# Side-Chain Swaps in a Nanobody Against the Ribonuclease P Protein Component

The target is the ribonuclease P protein component from Betaproteobacteria.

Target sequence: MPVTRATFPRHYRLIKTDEFSSVFGFRKAVKSRHFLLHYRPQTESEQTGPRLGLVVAKRLLRRSVDRNLIRRLARESFRLIRSRLVQRDLVLRLATRPAELDRRALAEEMQSLFDKMSTTRR

Starting nanobody, numbered sequentially from its first residue: DVQLVESGGGLVQPGGSLRLSCAASGDIDDILLSGWYRQAPGKQRELVATILIYGSTNYADSVKGRFTISRDNAKNTVYLQMNSLRPEDTAVYYCNALIYGRSGRIYDYWGQGTLVTVSS

This is the structural model for those sequences.
């Protein structure tokens, strides 16, 4: 049994500028109170599983610890559902400053957005 | 709807500098991606520089180290600082933006262009 596992392996991550540009250029997003989830379908050559990029602007959360909390919640929410997600590239973007950083409420909000990308429809 | 207005073009000597501005107005919640393109006479329009909503930038090889793209989110304005200008930089420069509107729609917009002439 492996002693360690990557919780957010690189093949699940969007990193490059052109990867983010491609998601935004598909012009599709779903919205929650504080977040937008932008998405695009993957081509057949890209189908290695869903990928996630994160945008957490300093202008909305000045402290790096707060931005890192948002990123951590997003990665965990994605990890919990990613086996059920449609083959898409996703960008989760903080769009509205939260009045307070309620971890449970924010995680539930993120889960509701990711659920819209799920393949578990009957 | 959205309007993009470029300014800052003009005539400048080789080695000179210009700063282009692109002010966006209208139905704007966020600007997701902005860029500058240019078209010289007899040539196809080419990418000069882009900037993503979180500040990541990309440049054409021909302008790296000389041009800097930046944005001011409060003013919905994108800038192109052009230093060490050369005659081959002569072109009409176009602003482009992919905008998330308050309606929830995402649209691509272009400005009318501003002429930059680099000549002795």
């Amino acid at each position: 049994m492996p002693v360690t596992r990557a919780t957010f392996p690189r093949h699940y991550r969007l990193i490059k500028t052109d990867e983010f540009s491609s998601v935004f250029g598909f012009r599709k997003a779903v919205k929650s109170r504080h977040f937008l989830l932008h998405y695009r379908p993957q081509t057949e050559s890209e189908q290695t599983g869903p990928r996630l990029g994160l945008v957490v602007a300093k202008r909305l959360l000045r402290r790096s610890v707060d931005r890192n909390l948002i990123r951590r919640l997003a990665r965990e929410s994605f990890r919990l559902i990613r086996s059920r997600l449609v083959q898409r590239d996703l960008v989760l973007r903080l769009a509205t400053r939260p009045a307070e950083l309620d971890r449970r409420a924010l995680a539930e909000e993120m889960q509701s957005l990711f659920d819209k990308m799920s393949t578990t429809r009957r | 709807d959205v309007q993009l207005v470029e300014s800052g073009g003009g005539l400048v000597q080789p080695g000179g500098s210009l700063r282009l501005s692109c002010a966006a107005s209208g139905d704007i919640d966020d600007i997701l991606l902005s860029g500058w393109y240019r078209q010289a006479p007899g040539k196809q329009r080419e990418l000069v520089a882009t900037i993503l909503i979180y500040g990541s930038t990309n440049y054409a090889d021909s302008v790296k180290g000389r041009f800097t793209i930046s944005r001011d989110n409060a003013k919905n304005t994108v800038y192109l600082q052009m230093n060490s200008l050369r005659p081959e930089d002569t072109a009409v420069y176009y602003c482009n933006a992919l905008i998330y509107g308050r309606s929830g729609r995402i649209y691509d917009y272009w400005g009318q262009g501003t002429l930059v002439t680099v000549s002795s």

All structures and binding effects described here are computed predictions; none has been measured in a laboratory.

## CDR3: positions 98 and 100

Basically, L98→I/Y100→N is predicted to push binding sharply downward, so the starting nanobody stays the reference. Both residues sit in CDR3, one of the binder's three variable loops. In the reference, L98 lies against the target's F24 and R27, while Y100 rests on the target's L36. The model can't place this variant reliably, so its new contacts are unknown. A likely factor is the loss of Y100's aromatic ring to a small polar side chain, but the pair doesn't show which swap matters.

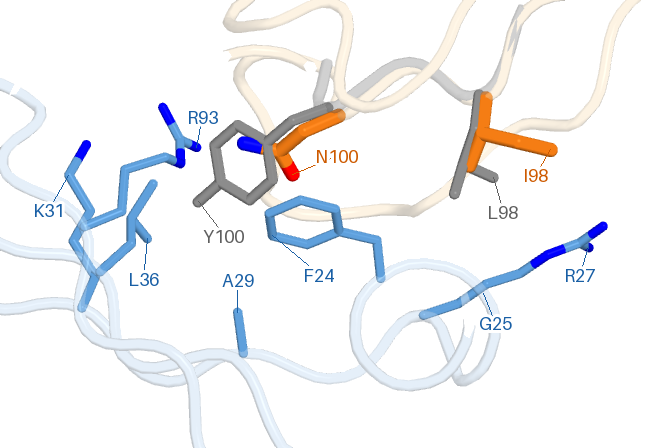
Close-up of L98→I and Y100→N near target residues F24, R27 and L36, with the old side chains in gray, the new ones in orange and the target in blue. Dashes in these pictures mark polar contacts in a single prediction; a bond that most other predictions lack is treated as absent in the text.

## CDR1 and CDR2: around F24 and R93

Here L33→N/I53→Q lowers predicted binding by a wide margin, and the reference is unchanged. L33, in CDR1, only grazes the target's S21. I53, in CDR2, makes nonpolar contact with the target's F24 and also touches R93. Again, the variant has no dependable modelled position. Both swaps put a polar amide where a greasy side chain was, which probably suits the F24 surface poorly. How the loss divides between them remains open.

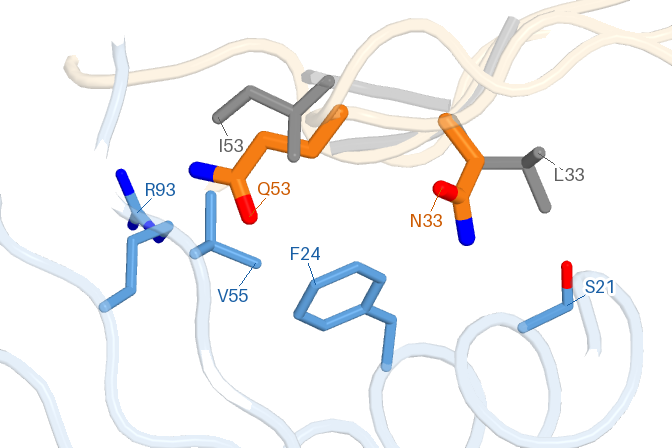
Close-up of L33→N and I53→Q, laid onto the earlier pose, with target residues S21, F24 and R93.

Computed I53→L/Y100→L vs. the reference: the outcome is strongly negative for predicted binding, and the reference stays. This variant returns to two positions already seen, I53 in CDR2 against F24 and R93, and Y100 in CDR3 against L36. Leucine is nonpolar at both, so greasiness alone doesn't seem to be enough. Position 100 does lose its aromatic ring, a possible reason, but the swaps come together and the model offers no trustworthy contacts for either leucine.

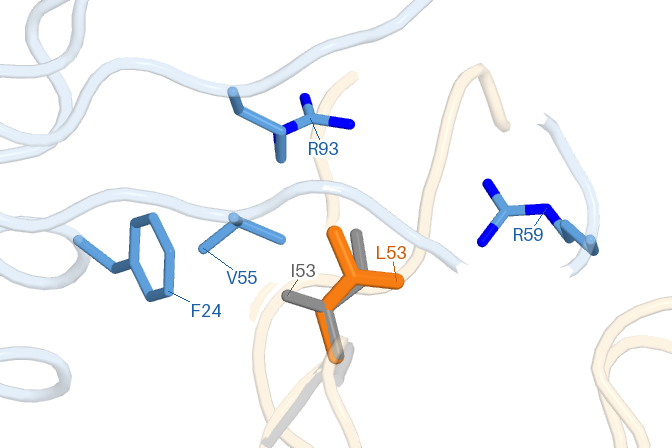
Close-up of I53→L, laid onto the earlier pose, with target residues F24, V55 and R93.

Against the target, the I53→E form is predicted to perform worse than the reference, which is kept. This time the swap is alone, so the effect belongs to position 53. The isoleucine's contacts with F24 and R93 give way to salt bridges between the binder's E53 and the target's R67 and R71, and the whole binder settles in a different pose. The new charge pairs are sensible chemistry, yet they probably don't repay the nonpolar contact given up.

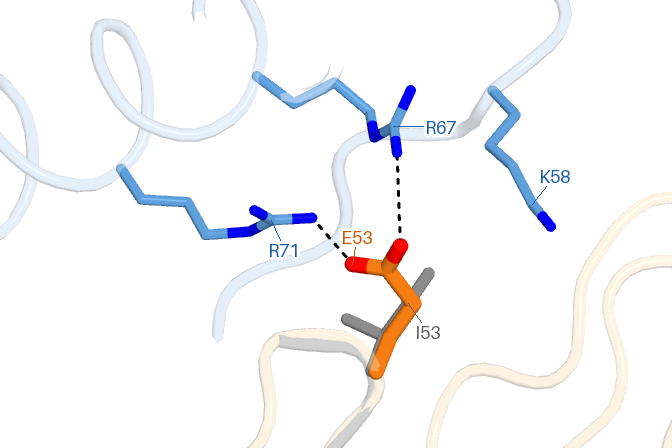
Close-up of I53→E in its new pose, with the old binder laid over it and target residues K58, R67 and R71.

## CDR1 and CDR2: positions 32 and 54

Relative to the reference, L32→I/Y54→K seems to strongly disfavor complex formation with the target, by prediction, and isn't carried forward. L32, in CDR1, sits against the target's F24 and H38. Y54, in CDR2, covers F20 and V55. L32→I is a mild change of shape, whereas Y54→K replaces an aromatic ring with a charged chain beside nonpolar target residues. That second change looks the harder to accommodate, though this is an inference: the pair isn't separated, and the variant's contacts can't be read with confidence.

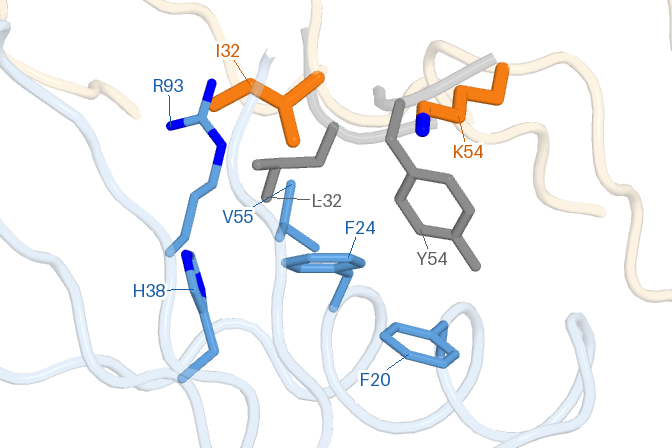
Close-up of L32→I and Y54→K with target residues F20, F24, H38 and V55.

## CDR1 and CDR3: the arginine contacts

What happens to predicted binding with D30→E/I106→Q is that it goes down a long way, leaving the reference as it was. D30, in CDR1, forms salt bridges with the target's R59 and R93. I106, in CDR3, lies against the target's R27. Glutamate keeps the negative charge on a longer chain, while glutamine turns a nonpolar contact polar. Either change could disturb the fit, and with no reliable modelled pose the contacts can't settle the question.

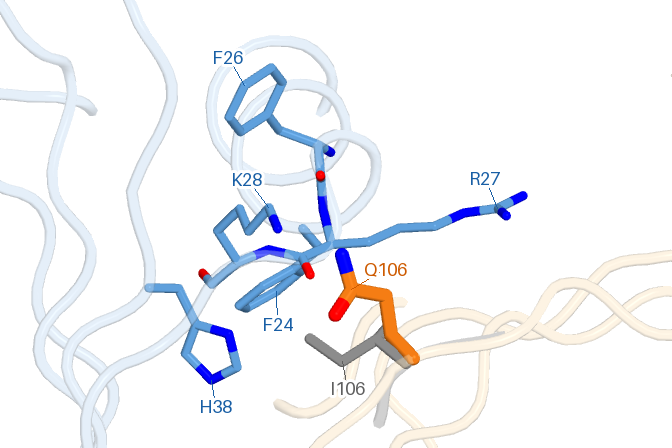
Close-up of I106→Q, laid onto the earlier pose, with target residues F24, R27 and H38.

Basically, L98→I/Y107→G is predicted to push binding strongly upward, and it becomes the new reference. Both positions are in CDR3. I98 keeps the contact with the target's R27 but gives up the one with F24. Y107 has no steady target contact to lose, and G107 merely brushes R27. Elsewhere, L32 now also meets R93, L33 rests on S21, and the backbone of I106 hydrogen-bonds to R27. Removing the bulky Y107 side chain may let the loop settle closer, but the two swaps share the credit.

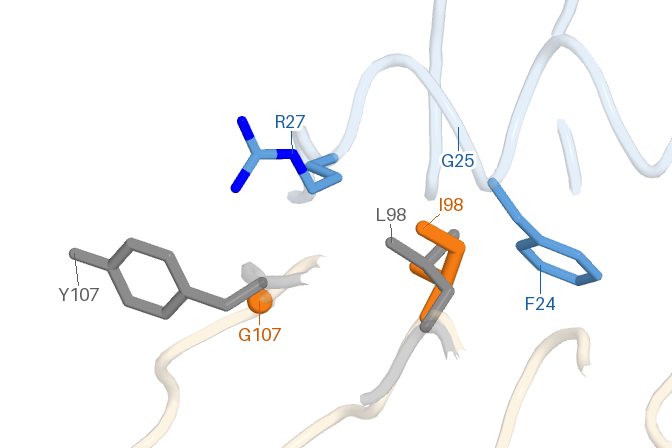
Close-up of L98→I and Y107→G with target residues F24, G25 and R27.

## CDR1 and CDR2: F20, V55 and the I15 backbone

Here L32→F/Y54→K lowers predicted binding by a wide margin, so the reference holds. L32 now touches F24, H38 and R93 on the target, and Y54 still covers F20 and V55. Phenylalanine is bulkier than leucine in a spot with three neighbors, and lysine again brings charge to a nonpolar patch. Either could plausibly do harm. The model doesn't settle on a position for this variant, so the contacts explain nothing further.

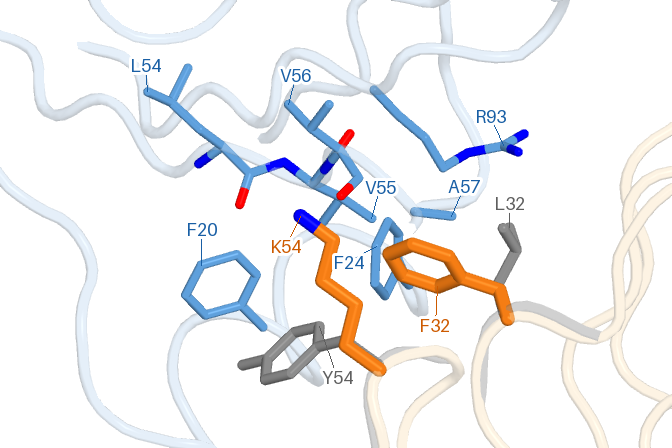
Close-up of L32→F and Y54→K, laid onto the earlier pose, with target residues F20, F24, V55 and R93.

Computed Y54→D/S56→R vs. the reference: the outcome is positive for predicted binding, and this variant is the new reference. Both swaps are in CDR2. Y54 gives up its contacts with F20 and V55, and D54 only skims V55. S56, which had a hydrogen bond to the target's T17, becomes R56, whose side chain hydrogen-bonds to the backbone of I15 and lies on F20. The backbone of T57 also gains a hydrogen bond to T17, while the R27 contacts of I98 and I106's backbone disappear. The longer reach of arginine probably helps, though the pair was never split.

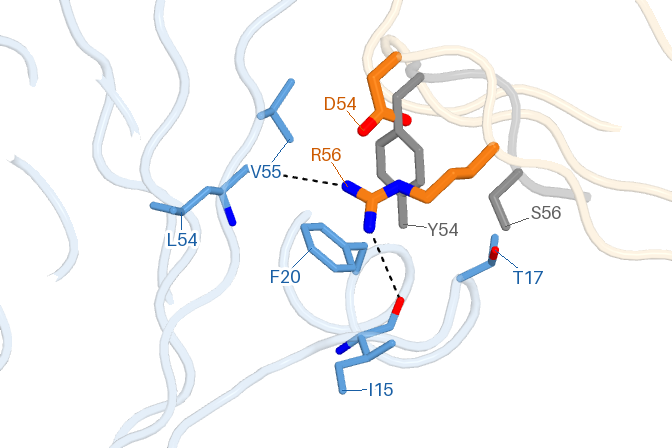
Close-up of Y54→D and S56→R with target residues I15, T17, F20 and V55.

## CDR3: position 106 beside R27

Against the target, the I106→E form is predicted to perform far worse than the reference, which stays in place. E106 still lies against the target's R27 and adds a hydrogen bond to H38, and the binder's T50 gains one to T17. In exchange, L32 loses H38, and L52 loses both T17 and F24. On paper, an acid near an arginine is attractive. The likelier problem is the cost of putting a charged group where a nonpolar one sat, with greasy contacts lost in the other loops.

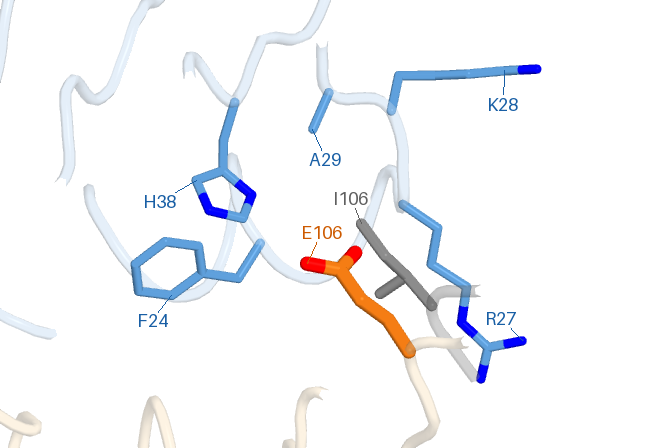
Close-up of I106→E with target residues F24, R27 and H38.

## CDR2: T17, F20 and their neighbors

Relative to the reference, L52→F seems to strongly disfavor complex formation with the target, again by prediction, and is dropped. L52 sits in CDR2 against the target's T17, F20 and F24. F52 keeps all three and adds S21, so its own contacts look richer. Nearby, however, T57's backbone loses its hydrogen bond to T17, and N58 loses its contact with the same residue. The larger ring probably crowds the loop and shifts its neighbors.

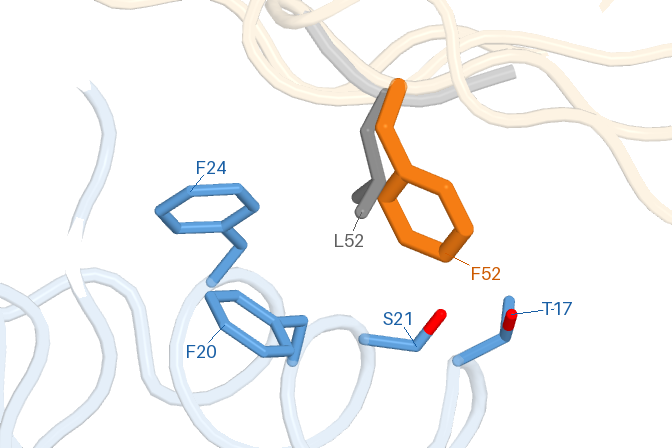
Close-up of L52→F with target residues T17, F20, S21 and F24.

What happens to predicted binding with R56→V is that it goes far down, and the reference keeps its arginine. R56's hydrogen bond to the I15 backbone and its contact with F20 both vanish, and V56 just grazes T17. I53 picks up V55, but T57's backbone loses its hydrogen bond to T17. Valine is short and uncharged, so it probably can't do arginine's job here.

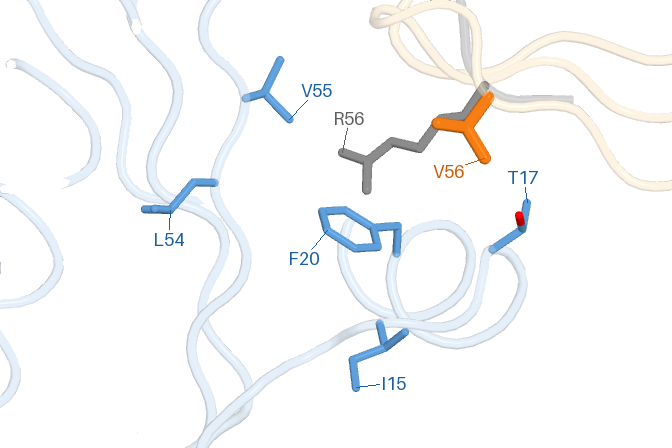
Close-up of R56→V with target residues I15, T17 and F20.

Basically, R56→L/I106→Q is predicted to push binding sharply downward, and the reference is unchanged. The first swap takes the positive charge from CDR2 near I15 and F20; the second puts a polar amide in CDR3 beside R27. Each plausibly weakens its own region, but the pair can't apportion the loss, and no confident modelled contacts are available.

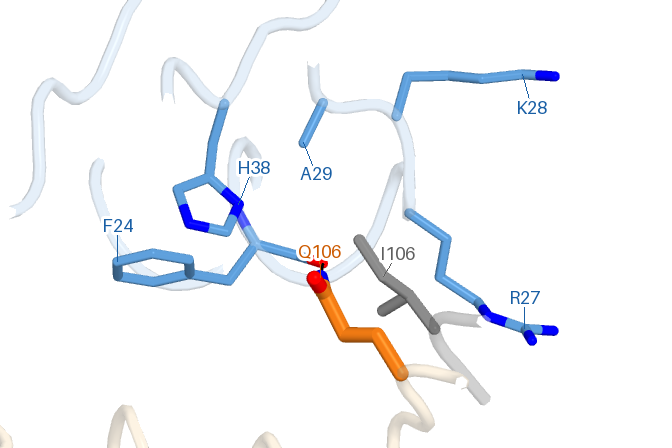
Close-up of I106→Q, from the variant that also carries R56→L, with target residues R27 and H38.

Here R56→K keeps predicted binding about steady, and the reference retains R56. K56 makes only fleeting contact with the target's I15, T17 and F20, without arginine's hydrogen bond. Meanwhile I98 regains R27, and I106's backbone again hydrogen-bonds to it. Lysine preserves the length and positive charge, which may be why so little changes overall.

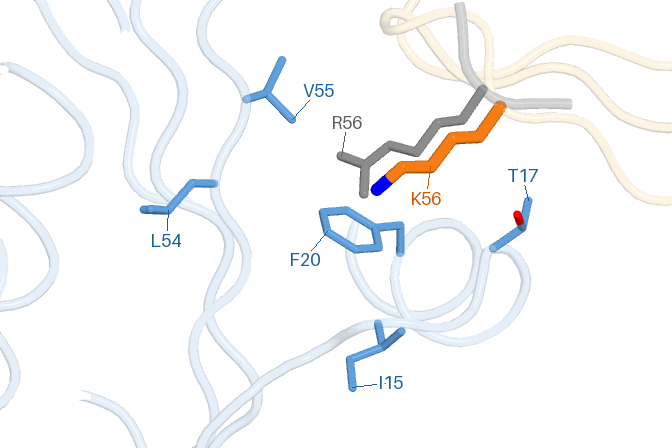
Close-up of R56→K with target residues I15, T17 and F20.

Computed N58→K vs. the reference: the outcome is positive for predicted binding, and the variant becomes the reference. N58, in CDR2, touches the target's T17. K58 keeps that contact and adds a salt bridge with D18. I98 and I106's backbone also recover their R27 contacts. The opposite charges of K58 and D18 offer a simple likely reason.

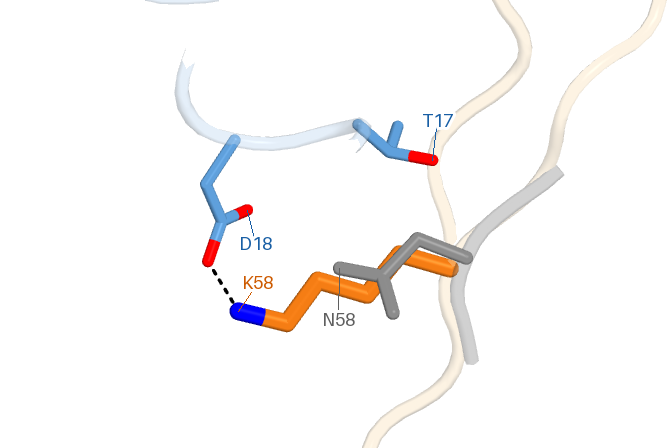
Close-up of N58→K with target residues T17 and D18.

This last variant is the best design overall, and it is predicted to bind far better than the starting nanobody. Its sequence: DVQLVESGGGLVQPGGSLRLSCAASGDIDDILLSGWYRQAPGKQRELVATILIDGRTKYADSVKGRFTISRDNAKNTVYLQMNSLRPEDTAVYYCNAIIYGRSGRIGDYWGQGTLVTVSS

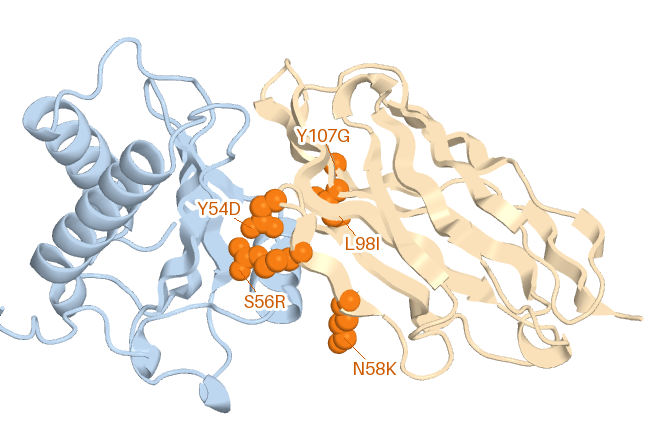
The whole final complex, with the target in pale blue, the binder in pale orange and the side chains that differ from the start as orange spheres.

## What this target wants from a binder

The predictions favor a nonpolar center flanked by well-placed charges. At the center, I53 and L52 meet the target's F24. Glutamate at 53 is unfavorable on its own, and glutamine and leucine fare badly there in pairs. At 52, the predictions favor leucine over the bulkier phenylalanine.

In CDR3, they favor a nonpolar residue at 106 beside R27: glutamate alone is costly, and glutamine appears only in losing pairs. Y100, against L36, is best left aromatic, though both replacements were tested alongside other swaps. I98 and G107 work well together, with their separate shares unknown.

At the CDR2 edge, position 56 suits a long, positively charged side chain, arginine or lysine, and not valine. Position 58 suits lysine, which can pair with the target's D18. Lysine at 54 is best avoided, with the caution that it was always tested with a change at L32, so L32's own tolerance is unresolved too. In CDR1, D30 faces R59 and R93, where an acid makes sense, but its only replacement came with a second swap.

The broader lesson is that a new contact is not automatically a gain. Charge is predicted to help where it finds an opposite partner without displacing nonpolar contacts, and a swap is best judged by what its neighbors lose as well.